Substitutions in a minibinder against eIF3 subunit K

The target was eukaryotic translation initiation factor 3 subunit K from Caenorhabditis elegans.

Target sequence: MSFEKLQKELHEAIEGVNRYNPENVADLAACVQAMVNENKYDKDIVLTILKLYQLNPEKYDEAVVRQVLLKTLMVLPSSDFALAKCLIDTNRLGSQELRRIFDLGAVLESCNFAVFWKLVKGAYKPTTNPNEPFKVPGEVPKMIKPMVGFEDAVKHYACRVISVTFQKIEKKMLSRLLGGASDKEVTALAQSFGWEAKENGDVFFVANHEGTIKTRNIDEKIQFPHVADLLTSIQPPLTL

Starting minibinder sequence: SSDAEKIRIEEILEAAFEFAKDPETREDALFLADLLIDMAKKSGDNKGLRKLIRKGVKELFKEIKKKN

All structures and outcomes described here were computed, and none was verified by measurement.

Trial 1. With D34Y+I64L, predicted binding weakened sharply. In binder helix 2, Asp34 had only grazed target Lys51, and the tyrosine replacing it lay against target Leu230. In helix 3, binder Leu64 made fuller contact with target Ile222 than isoleucine had. The binder shifted, however, breaking the hydrogen bonds from its Glu5 to target Thr90 and from its Arg8 to the backbone of target Lys85. The new hydrophobic contacts apparently did not make up for disturbing helix 1. The starting design remained the incumbent.

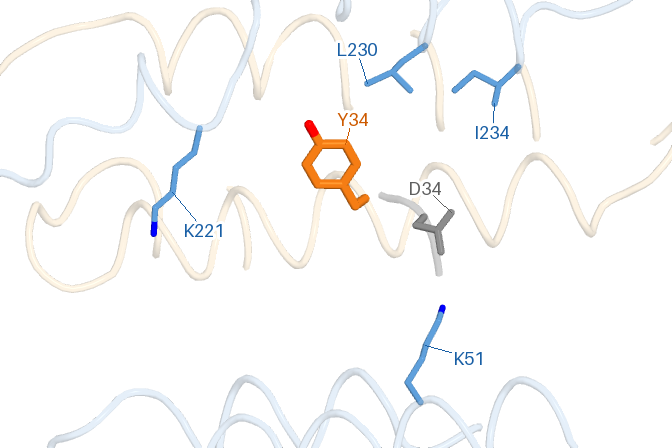
D34Y with target Lys51, Lys221, Leu230 and Ile234, showing the old side chain in gray, the new one in orange and target residues in blue. Here and below, any dashes link polar atoms that lie close in one sampled model; the description keeps to bonds found in a majority of the models.

Trial 2. The F19W+I64M variant was predicted to associate far less readily than the incumbent and was dropped. Binder Phe19, in helix 1, had rested on target Ser79, Ala82 and Leu83, whereas binder Ile64 had hardly reached the target. The variant could not be placed reliably, so its contacts were unknown. Tryptophan may have been too bulky for the patch under the phenyl ring, although the methionine could also have contributed.

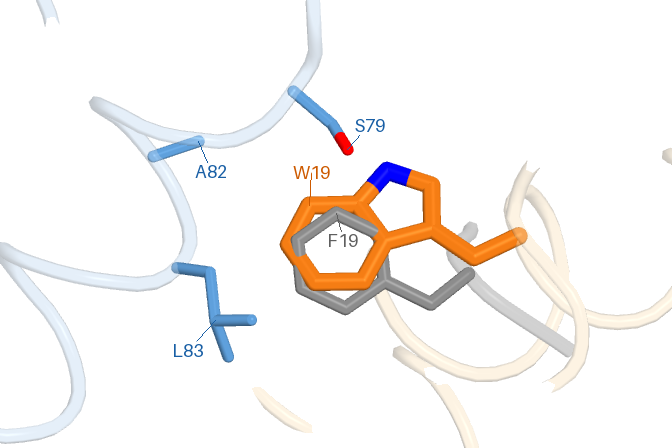
F19W with target Ser79, Ala82 and Leu83.

Trial 3. Computed for E5S+F19R: much weaker binding to the target. The pair replaced the binder glutamate that hydrogen-bonded to target Thr90 and the ring that covered target Ala82 and Leu83. No dependable arrangement of the complex emerged. Serine has less reach than glutamate, and charged arginine is a poor match for a largely nonpolar patch, so either could have been responsible. Neither was kept.

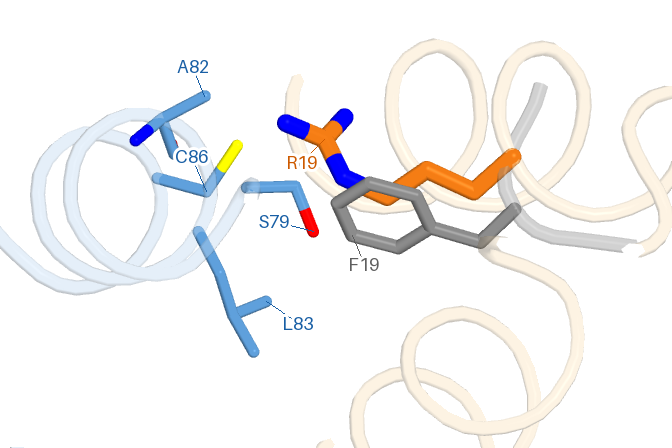
F19R with target Ser79, Ala82, Leu83 and Cys86.

Trial 4. With R8L+N68K, modelled binding fell steeply, and the incumbent stood. Binder Arg8 had hydrogen-bonded to the target backbone at Lys85 and Ile88 while leaning on target Leu93. Asn68, at the binder's C terminus, had merely brushed target Ile222. The variant's placement was uncertain, but losing arginine seemed the likelier cause, since a leucine side chain cannot donate hydrogen bonds.

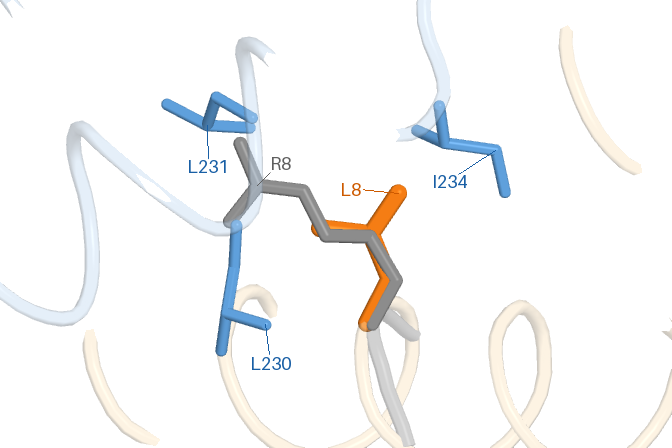
R8L with target Leu230, Leu231 and Ile234, the old binder laid onto the new pose.

Trial 5. The T25K+L35V variant was expected to associate more readily than the incumbent. In helix 2, binder Leu35 had touched target Gln54, Cys86 and Leu87. Valine kept the contact with Leu87, and its backbone hydrogen-bonded to Gln54. As the binder resettled, its Phe31 reached target Leu47 and its Asp38 reached target Leu55, although its Phe19 left target Ala82.

In the binder loop, Thr25 had skimmed target Ser79, and Lys25 found no consistent partner. The gain may therefore have come from the reseating of helix 2, but neither substitution was tested alone. Both were carried forward.

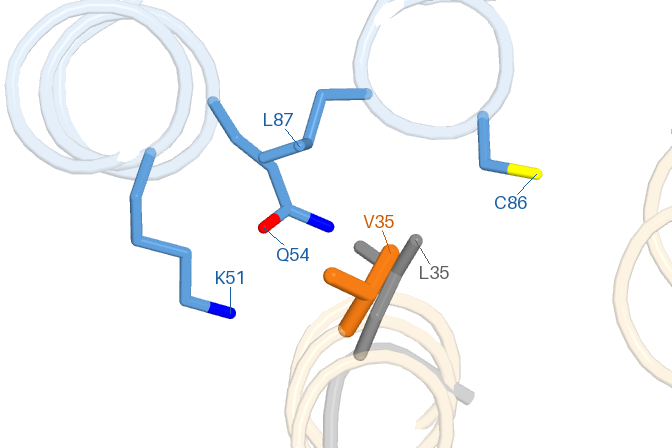
L35V with target Lys51, Gln54, Cys86 and Leu87.

Trial 6. The calculation for V35Y+K42A gave tighter binding to the target. Binder Tyr35 retained the backbone hydrogen bond to target Gln54 and the contact with target Leu87, and it also packed against Gln54. Further along helix 2, binder Lys42 had bonded to the backbone of target Gln54 and formed a salt bridge with target Asp89, and alanine did neither. The pose moved, returning binder Phe19 to target Ala82. The broad aromatic surface plausibly outweighed the lost polar contacts, though the two effects were not separated. This variant became the incumbent.

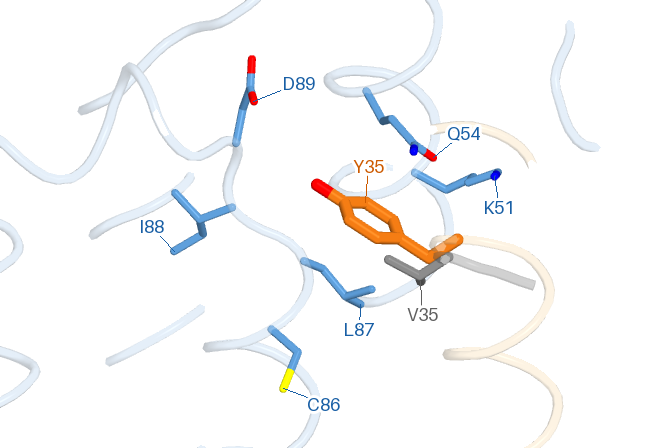
V35Y with target Lys51, Gln54 and Cys86 through Asp89.

Trial 7. With D22N+Y35V, predicted binding weakened. Binder Asp22, in the loop, had sat near the like-charged target Glu220, and neutral asparagine removed that repulsion while just reaching target Thr212. Binder Val35 kept the backbone hydrogen bond to target Gln54 but no longer packed against it. In the shifted pose, binder Glu18 gained a salt bridge to target Arg216, while binder Phe19 again left target Ala82. The result was consistent with a preference for a ring at binder position 35, and the pair was discarded.

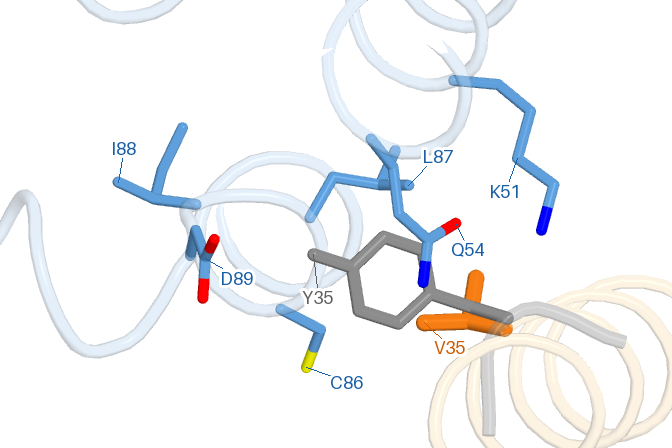
Y35V with target Lys51, Gln54 and Cys86 through Asp89.

Trial 8. The D34E+Y35V variant associated less readily than the incumbent in the model and was not kept. In the incumbent, binder Asp34 formed a salt bridge with target Lys51. The longer glutamate instead lay against target Lys51 and Ile222 as the binder moved. Binder Val35 once more gave up the packing on target Gln54. This repeated decline strengthened the case for the ring, although the missing salt bridge offered another explanation.

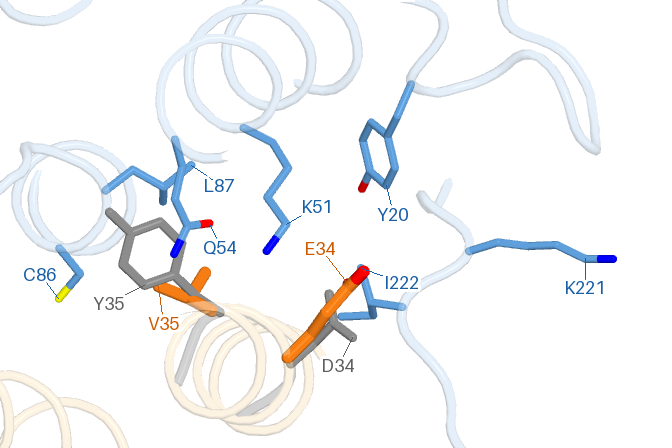
D34E+Y35V with target residues including Lys51, Gln54, Leu87 and Ile222, the old binder laid onto the new pose.

Trial 9. Computed for E5H+D22K: far weaker binding to the target. Both binder acids had been near like charges, Glu5 beside target Asp89 and Asp22 beside target Glu220, so replacing them might have looked helpful. Yet Glu5 had also supplied the hydrogen bond to target Thr90. That bond may have mattered more than the repulsion, but without a trustworthy structure the cause stayed open. The incumbent was retained.

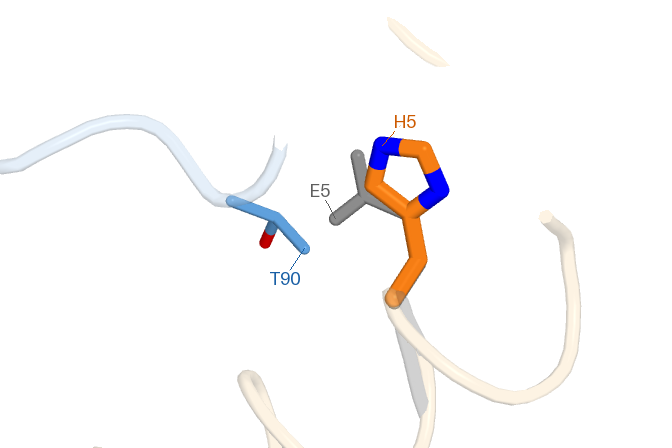
E5H with target Thr90, the old binder laid onto the new pose.

Trial 10. With A42K+S43Y, predicted binding improved slightly. Binder Ala42 had made no lasting contact, and the restored lysine recovered its hydrogen bond to the backbone of target Gln54 as the pose adjusted. Neither serine nor tyrosine at binder position 43 engaged the target consistently. The recovered bond was the simplest explanation, though an indirect effect of the tyrosine remained possible. Both substitutions entered the incumbent.

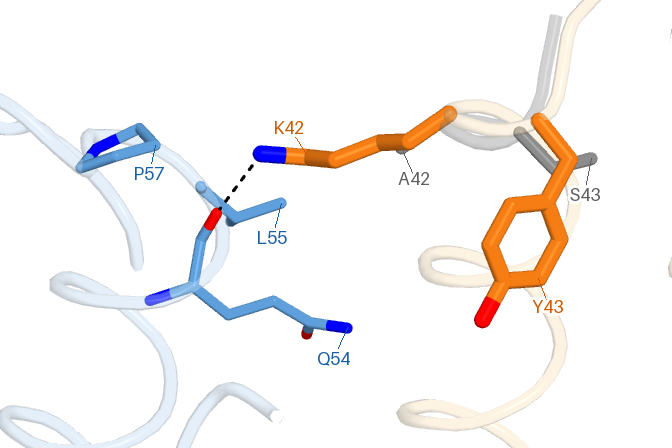
A42K+S43Y with target Gln54, Leu55 and Pro57.

Trial 11. The F31L+Y35F variant was predicted to associate about as readily as the incumbent, which stayed in place. Binder Leu31 touched target Leu47 and Leu87 just as phenylalanine had. Binder Phe35 preserved the tyrosine's contacts with target Gln54 and Leu87 and also reached target Ile88. Because the hydrogen bond to Gln54 came from the binder backbone, it survived removal of the hydroxyl. Nonpolar side chains thus appeared sufficient at both positions.

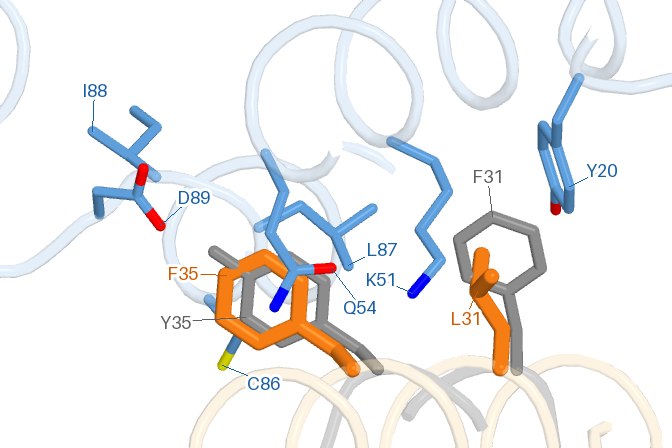
F31L+Y35F with target Tyr20, Lys51, Gln54 and Cys86 through Asp89.

Trial 12. The calculation for E5T+R8W gave much weaker binding, and the pair was dropped. Binder Thr5 lost the glutamate's hold on target Thr90. Binder Trp8 spread over target Gln54, Ile88, Asp89 and Thr90 and hydrogen-bonded to the backbone of target Cys86, but the arginine's bonds to the target backbone at Lys85 and Ile88 were gone. The accompanying shift also separated binder Asp38 from target Leu55 and broke the hydrogen bond between binder Tyr35 and target Gln54. Broad packing seemed unable to replace the specific polar contacts of helix 1.

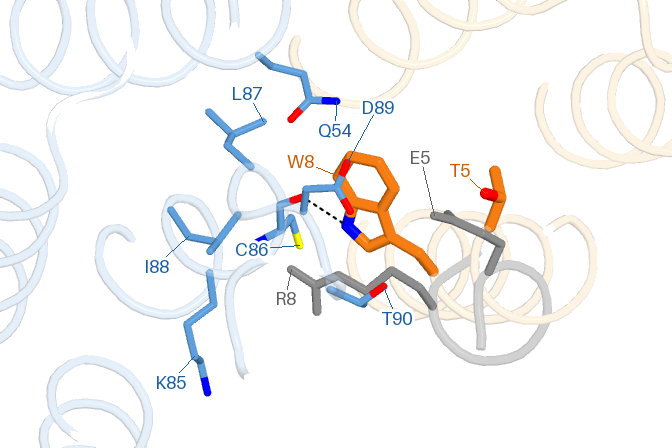
E5T+R8W with target Gln54 and Lys85 through Thr90.

Trial 13. With R8Y+D28Q, modelled binding weakened greatly, leaving the incumbent unchanged. Besides removing binder Arg8, the pair neutralized binder Asp28, which had formed a salt bridge from helix 2 to target Lys43 and touched target Leu83. The model gave no reliable placement. Tyrosine probably could not reproduce the arginine's bonds to the target backbone, and losing the salt bridge may have cost more than was gained by easing repulsion from target Asp80.

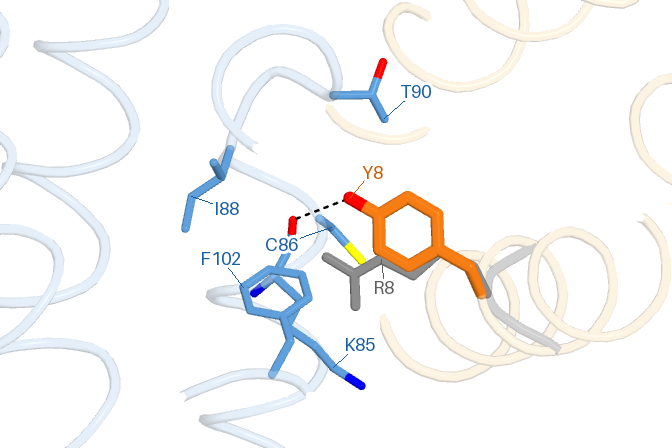
R8Y with target Lys85, Cys86, Ile88, Thr90 and Phe102, the old binder laid onto the new pose.

Trial 14. The Y35F+K42F variant was expected to associate roughly as readily as the incumbent and was not adopted. Binder Phe35 again matched the tyrosine's contacts with target Gln54 and Leu87. Binder Phe42 lost the lysine's hydrogen bond and only grazed Gln54. In the altered pose, binder Leu13 met target Phe224 and binder Glu14 formed a salt bridge with target Lys221. Either these additions compensated or the lysine's bond contributed little.

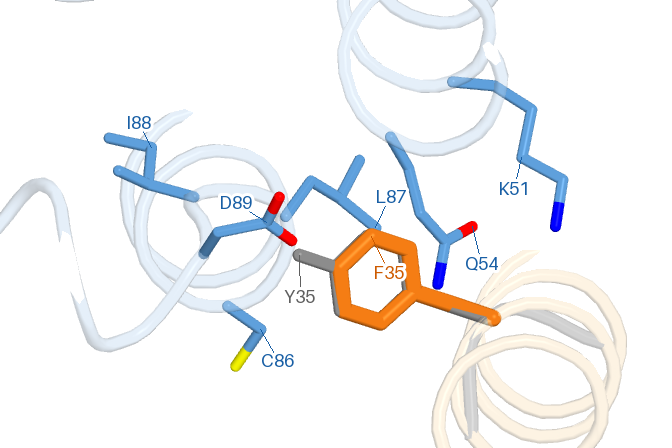
Y35F with target Lys51, Gln54 and Cys86 through Asp89, the old binder laid onto the new pose.

Trial 15. Computed for F31E+K42Q: weaker binding to the target. Binder Gln42 kept the hydrogen bond to the backbone of target Gln54. Binder Glu31 gained a salt bridge with target Arg19 and still touched target Leu47, but it lost the phenylalanine's contact with target Leu87. Placing a carboxylate against a hydrophobic surface probably cost more in lost hydration than the salt bridge returned, though a role for the glutamine was not excluded. The incumbent stood.

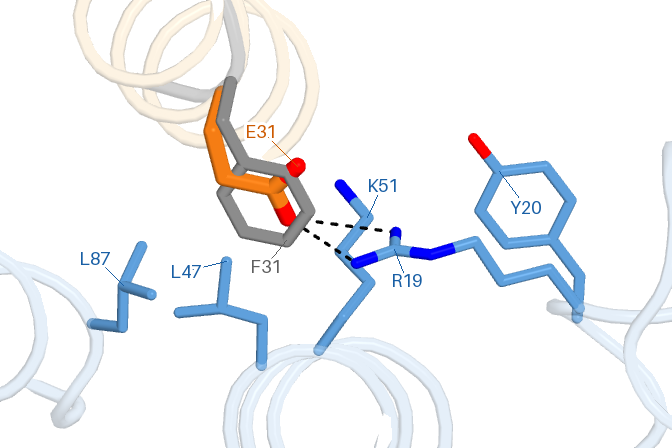
F31E with target Arg19, Tyr20, Leu47, Lys51 and Leu87.

Trial 16. With R8H+F19L, predicted binding declined, and neither substitution was kept. Binder His8 still touched target Cys86 and Thr90 and bonded to the backbone of target Ile88, but it lacked the arginine's contacts with target Lys85 and Leu93. Binder Glu5 also came away from Thr90. Binder Leu19 scarcely reached target Ser79 and no longer covered target Ala82 and Leu83. Both replacements seemed too small for their sites. Histidine's partial mimicry of arginine may explain why the loss was milder than in the other trials that changed Arg8.

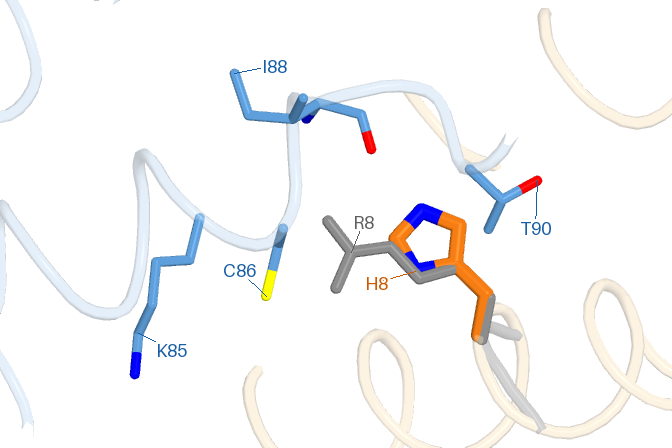
R8H with target Lys85, Cys86, Ile88 and Thr90, the old binder laid onto the new pose.

The best design overall was the incumbent from trial 10, which differed from the start by T25K+L35Y+S43Y. It was predicted to bind far better than the starting design, and its interface was modelled with confidence.

Final minibinder sequence: SSDAEKIRIEEILEAAFEFAKDPEKREDALFLADYLIDMAKKYGDNKGLRKLIRKGVKELFKEIKKKN

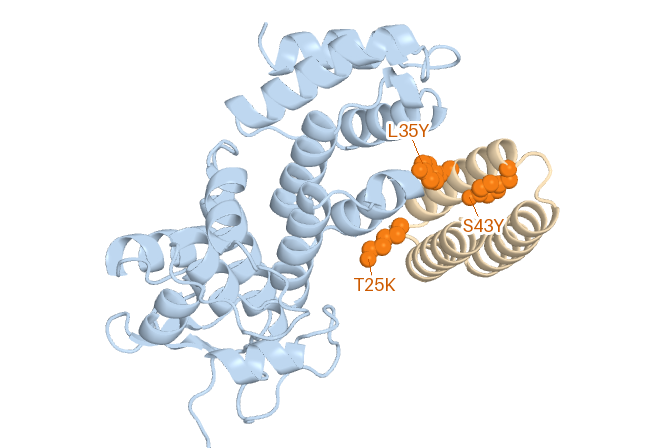
The whole final complex, with the target in pale blue, the binder in pale orange and the side chains that differ from the start as orange spheres.

In binder helix 1, the predictions favored keeping Arg8 to hydrogen-bond to the target backbone at Lys85 and Ile88, Glu5 to reach target Thr90, and Phe19 to cover target Ser79, Ala82 and Leu83. Every trial that altered one of these lowered predicted binding, although substitutions always came in pairs and individual roles were therefore inferred.

In binder helix 2, they favored tyrosine or phenylalanine at position 35, against target Gln54 and Leu87, and a hydrophobic side chain such as phenylalanine or leucine at position 31, against target Leu47 and Leu87. The best design also paired acids with the target's lysines, binder Asp28 with target Lys43 and binder Asp34 and Asp38 with target Lys51. Binder Ile12 and Leu32 covered target Cys86 but, like Asp38, were never varied. Binder position 42 appeared tolerant, with at most a small advantage for lysine.

The predictions argued against variants that put an acid at binder position 31, shrank the ring at 35 to valine, replaced the aspartates at 28 or 34, or exchanged Phe19 for a larger, smaller or charged side chain. Above all, they favored preserving the hydrogen bonds of helix 1 over gaining extra packing at their expense.